Interviewer: The target is a nucleotidyltransferase family protein from an unclassified Cyanobium, with this sequence: MNIPAQPQVQCIWLFGSRAMGREQPGSDLDLCLEAPQLNHSDRLRLMNAVDDLCLPWQVDLVLRHELPAELEEHVQRMGRCLWTKP

The starting minibinder is: MSRLELARRSRNPEGFQYLRREFRKYRERGESISSVQRSLRALYREEDGNVYVKIEDSDEEYKIDKEIADEFMEQFAKFYEDPEAVVDVIAELL

All structures and outcomes here are computed predictions, and none comes from an experiment.

What happens with R20→Q in the binder's helix 2?

Designer: Predicted binding is unchanged. The arginine forms a salt bridge with target D51, hydrogen-bonds to the backbone of L55 and rests against C54. The shorter, neutral glutamine keeps only the C54 contact. Elsewhere, binder L4 and I90 reach target A49 and I12, which may compensate, though binder F79 leaves target P56. The starting design remains the incumbent, the best so far and the basis for each new design.

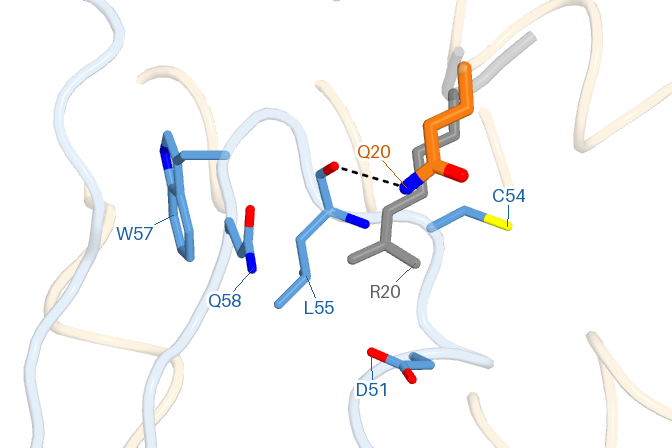
R20→Q is shown with the old side chain gray, the new one orange, and target D51, C54, L55, W57 and Q58 blue. The close-ups each come from a single predicted structure, whose polar contacts are dashed; the description keeps to bonds found in a majority of the models.

Interviewer: And R27→Q, further along that helix?

Designer: There is no predicted gain or loss, so the edit is not kept. Glutamine still lies against target P56, but lacks arginine's hydrogen bond to that backbone and its contact with W57. Those two interactions seem dispensable in this design.

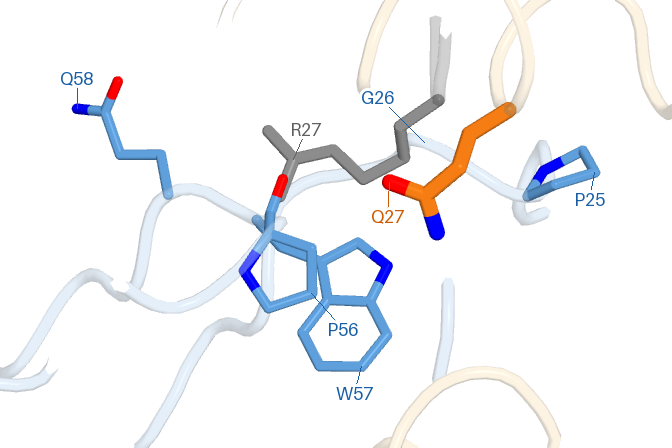
R27→Q appears beside target P25, G26, P56, W57 and Q58.

Interviewer: What does V86→I do in helix 5?

Designer: It leaves predicted binding unchanged, and the incumbent stands. Both side chains meet target L29 and L55, so this hydrophobic patch appears to accept an extra methyl group. Nearby contacts shuffle, with binder I90 trading target V50 for I12 and L46.

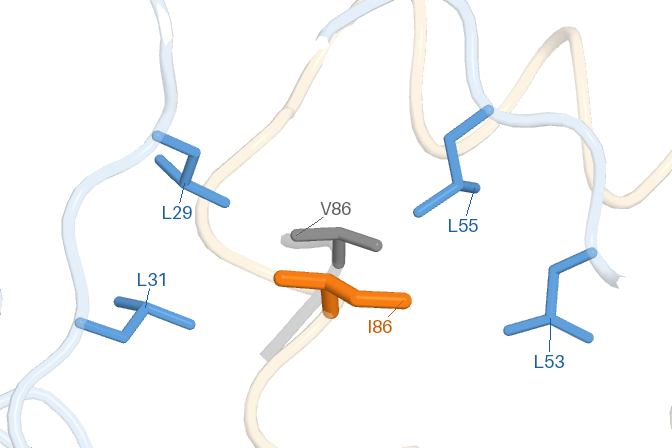
V86→I is drawn with target L29, L31, L53 and L55.

Interviewer: How about D88→E in the same helix?

Designer: Predicted binding holds level, so D88 stays. The aspartate only grazes target W83, and glutamate finds no lasting partner. Keeping the charge at such a peripheral position probably changes little.

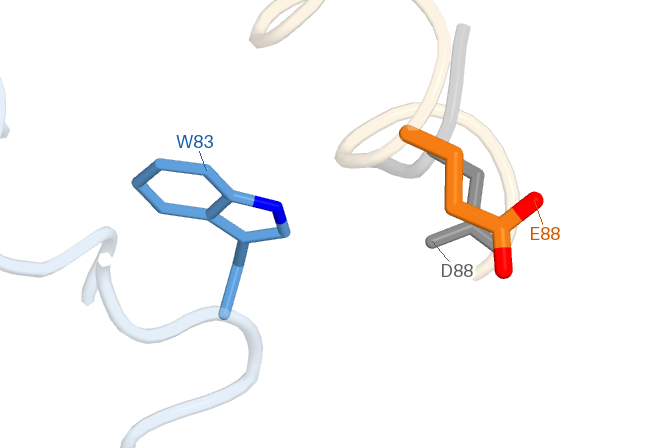
D88→E is shown near target W83.

Interviewer: What comes of pairing R20→Y in helix 2 with E84→N in helix 5?

Designer: A predicted loss, and both are dropped. The binder can no longer be placed reliably on the target, so its new contacts are unknown. The edits remove the charges behind the salt bridges from R20 to target D51 and from E84 to target R80. That may be the cost, but glutamine is tolerated at 20, so tyrosine's bulk or the change at 84 seems likelier than the missing arginine alone.

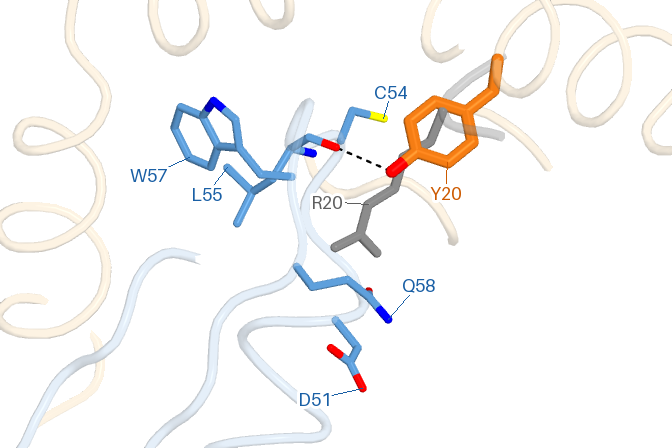
R20→Y is pictured with target D51, C54, L55, W57 and Q58.

Interviewer: What about reversing a charge in a binder loop, with R11→E?

Designer: Predicted binding is about the same, and the incumbent carries on. Arginine has only a glancing contact with target D52, and glutamate has no stable one. Binder Q75 picks up a hydrogen bond to the backbone of target L53, without evident benefit.

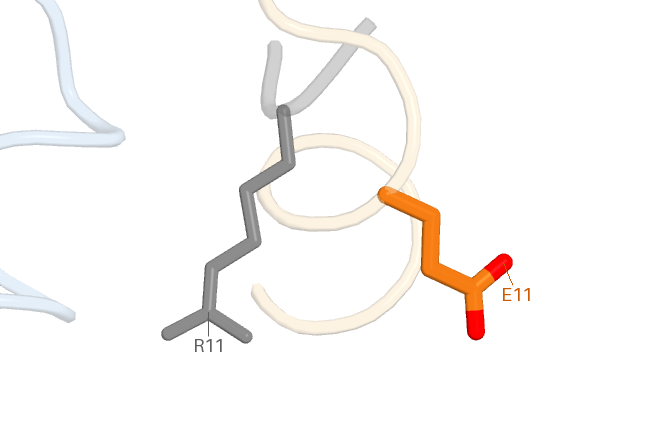
R11→E is shown with the old binder overlaid on the new pose and no target residue near enough to draw.

Interviewer: And R11→I in that loop, together with F16→Y in helix 2?

Designer: The pair leaves predicted binding unchanged, and neither edit is retained. Faint contacts from R11 to target D52 and from F16 to target C54 give way to nothing persistent, which suggests that they contribute little.

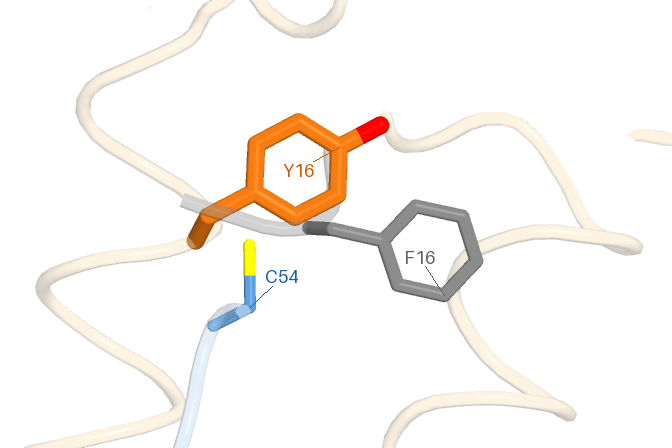
F16→Y is drawn beside target C54.

Interviewer: How does F23→W in helix 2 fare?

Designer: It makes no appreciable difference to predicted binding, so F23 remains. Either aromatic side chain sits against target P56. Proline rings pair well with aromatic faces, but the larger tryptophan finds no additional partner.

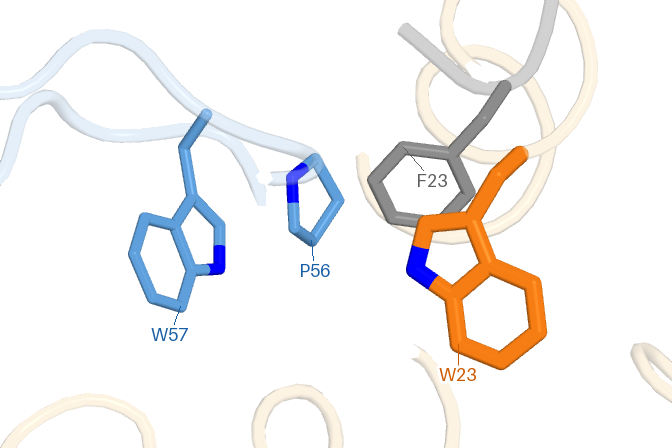
F23→W appears with target P56 and W57.

Interviewer: What follows from the loop edit S10→D?

Designer: Predicted binding stays where it is, as does the incumbent. Neither serine nor aspartate engages the target consistently. Binder R8 gains a salt bridge with target D52, but such pairs often add little when water competes for the charges.

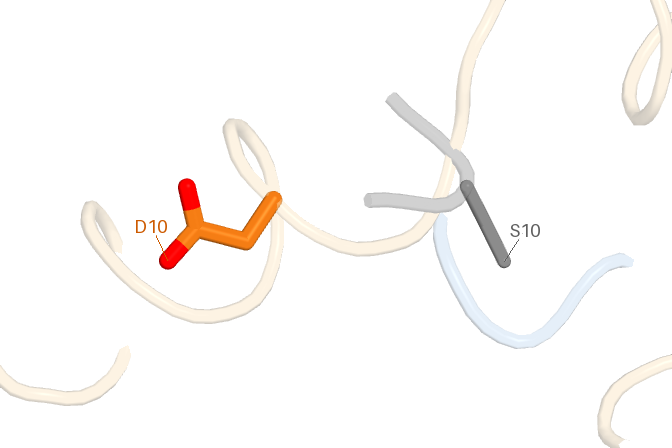
S10→D is shown with the old binder superimposed on the new pose and no target residue within drawing range.

Interviewer: What about F23→M in helix 2 with V87→I in helix 5?

Designer: Predicted binding is reduced, and the pair is discarded. In the incumbent, F23 covers target P56, while V87 nestles among target I12, L31, L82 and W83. The new design's placement is too uncertain to assign contacts. Losing the aromatic ring or crowding the valine's pocket could each be responsible, and this design cannot separate them.

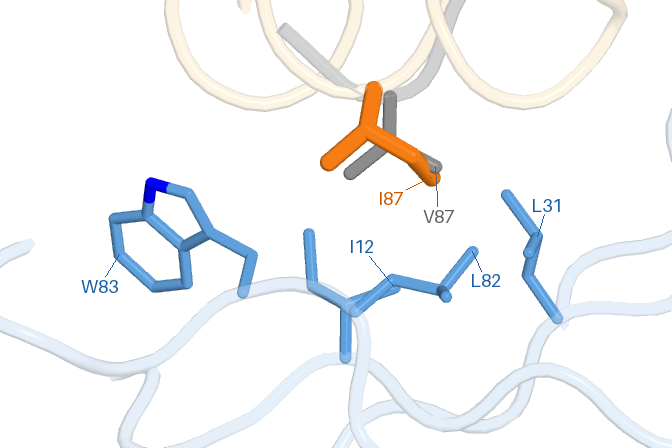
V87→I is drawn among target I12, L31, L82 and W83.

Interviewer: And V89→F in helix 5?

Designer: Predicted binding is unchanged, so the edit goes no further. Valine touches target L53, and phenylalanine extends to A49 and V50 as well. However, binder L93 loses target A49 and binder V86 loses target L55, among other shifts. The ring may mostly redistribute hydrophobic contact.

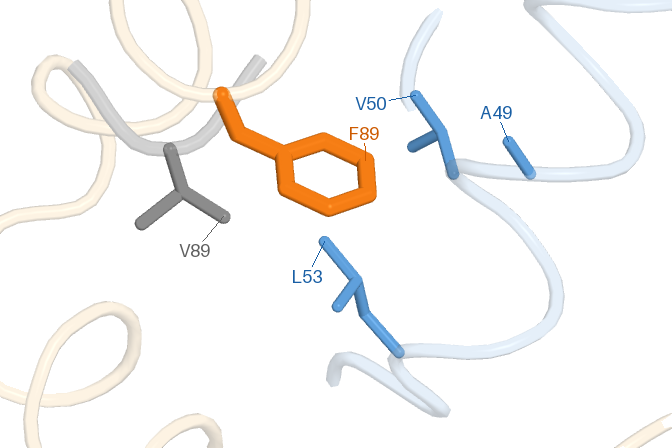
V89→F is pictured with target A49, V50 and L53.

Interviewer: What does F16→L do in helix 2?

Designer: It brings a predicted gain, and this design becomes the incumbent. Leucine, like phenylalanine, only brushes target C54, but neighbouring binder Q17 gains a hydrogen bond to the backbone of target D51. A smaller side chain may let the helix settle differently, which would fit the lack of gain in the design carrying tyrosine here.

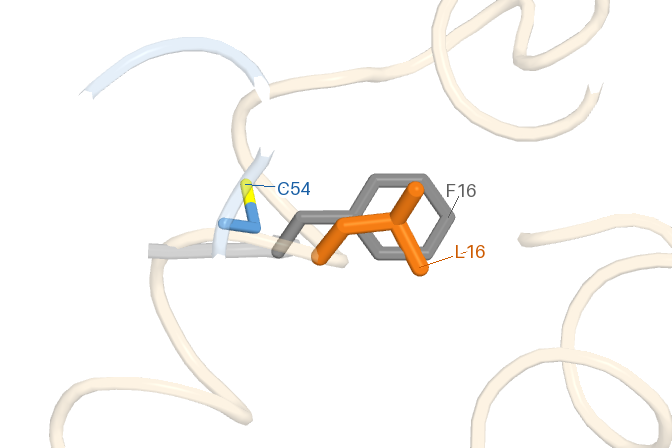
F16→L is shown next to target C54.

Interviewer: With L16 in place, what happens with E84→D in helix 5?

Designer: The result is a predicted loss, so E84 stays. Aspartate preserves the salt bridge with target R80 and the contact with L82, but no longer reaches L14. Binder R27 also loses its hold on target W57 and the P56 backbone. Charge alone seems insufficient at 84, where glutamate's extra methylene probably supplies useful reach and packing.

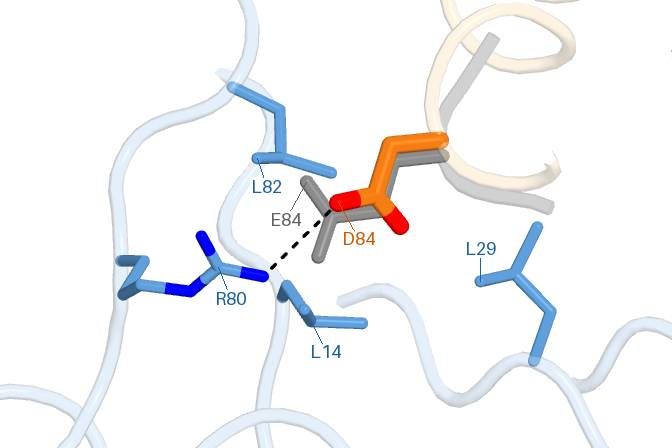
E84→D appears with target L14, L29, R80 and L82.

Interviewer: How about R3→A in helix 1, combined with V86→I in helix 5?

Designer: Predicted binding is improved, and both edits enter the incumbent. R3 hydrogen-bonds to the backbones of target L53 and C54 and leans on L55, whereas alanine merely skims L53. I86 keeps target L29 and L55 and adds W57. Since V86→I alone is neutral in the starting design, removing the long arginine may help the hydrophobic surfaces meet. But L16 is now present too, so neither edit can take sole credit.

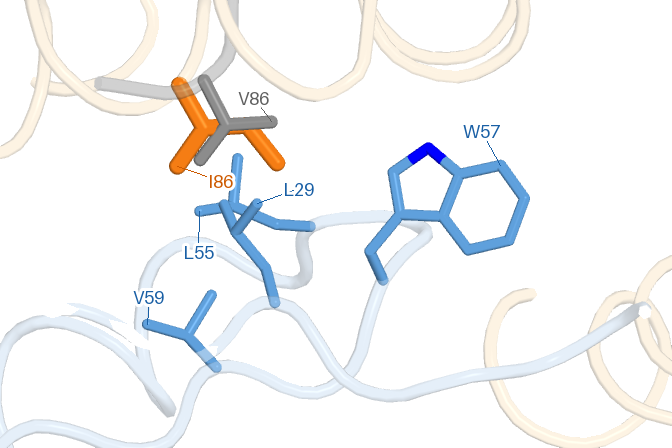
V86→I is drawn with target L29, L55, W57 and V59.

Interviewer: What is the effect of R27→F in helix 2?

Designer: Predicted binding is reduced, and R27 is retained. Here arginine lies along target G26 and W57 and hydrogen-bonds to the P56 backbone, while phenylalanine scarcely reaches P25. Binder R24 takes over the hydrogen bond, but binder F23 and I86 lose target P56 and W57, respectively. Given that glutamine is tolerated earlier without that bond, the rigid ring may be disturbing the surrounding packing.

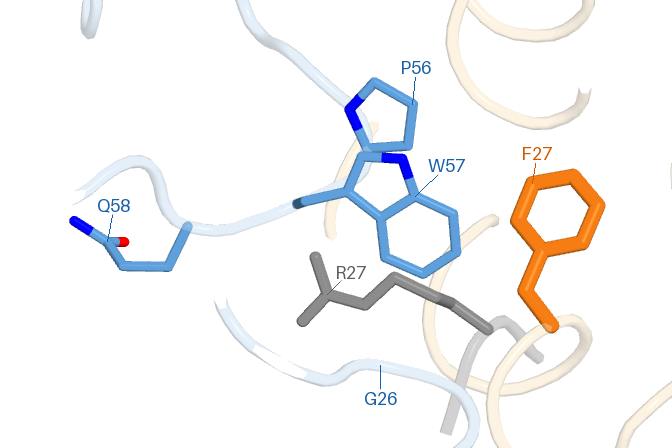
R27→F is shown beside target G26, P56, W57 and Q58.

Interviewer: And V89→A in helix 5?

Designer: That gives a predicted gain and a new incumbent. Valine by now makes only marginal contact with target L53, as does alanine, so the local contacts do not explain it. Binder L94 newly meets target W83, hinting that less bulk lets the end of the helix sit closer.

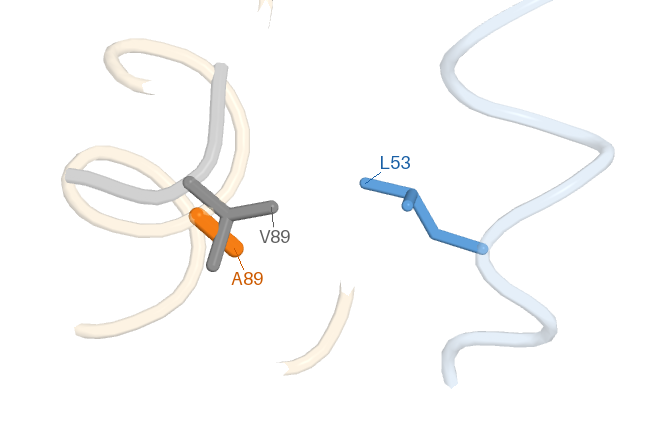
V89→A is pictured near target L53.

Interviewer: What about A7→I in helix 1?

Designer: It causes a large predicted loss, and A7 stays. Alanine fits against target L53. Isoleucine touches both L53 and C54, while binder L93 loses target L46. The branched side chain may wedge the surfaces apart, although these modest contact changes do not fully account for so large an effect.

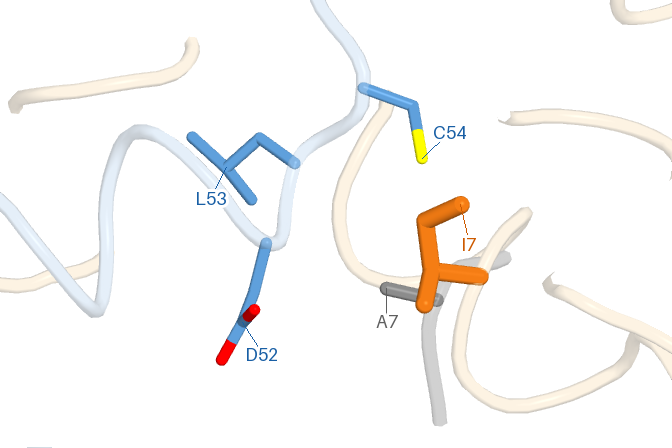
A7→I appears with target D52, L53 and C54.

Interviewer: Which design is best overall?

Designer: The one carrying R3→A, F16→L, V86→I and V89→A. Its predicted binding is greatly improved over the start, and its interface is modelled with confidence. Its sequence is: MSALELARRSRNPEGLQYLRREFRKYRERGESISSVQRSLRALYREEDGNVYVKIEDSDEEYKIDKEIADEFMEQFAKFYEDPEAIVDAIAELL

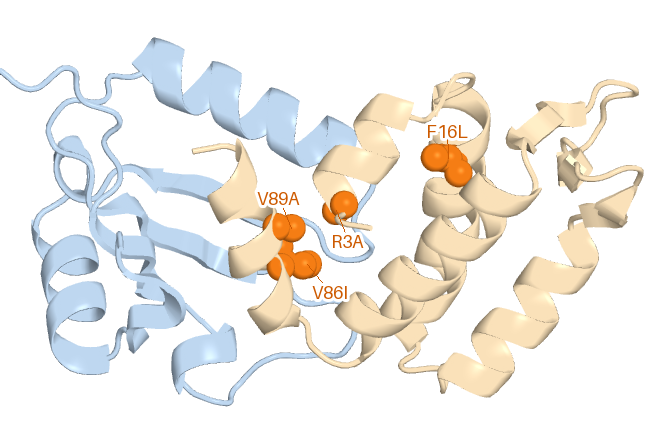
The whole final complex is shown with the target pale blue, the binder pale orange and the side chains that differ from the start as orange spheres.

Interviewer: So what does this target want from a binder?

Designer: The predictions favor a hydrophobic face on helix 5. Binder I86 meets target L29, L55 and W57, and binder V87 sits among target I12, L31, L82 and W83. Binder I90, A91, L93 and L94 extend that face over target V9, L46, A49, V50 and W83. Alongside it, the binder's aromatic F23, F72, F76, F79 and Y80 surround the target loop from C54 to W57. Many of these positions are never edited, so their roles rest on modelled contacts alone.

Among the binder's polar residues, the predictions favor glutamate at 84, long enough to reach both target R80 and L14, and a flexible polar side chain at 27. Binder Q17 and R20 engage target D51, though glutamine is tolerated at 20. Small size is favored at 7 and 89, leucine at 16, and alanine at 3 in company with I86.

They argue against bulk at binder position 7 above all, and against a shorter acid at 84 or phenylalanine at 27. The pairs R20→Y with E84→N and F23→M with V87→I are also disfavored, while charge changes at loop positions 10 and 11 offer no predicted gain.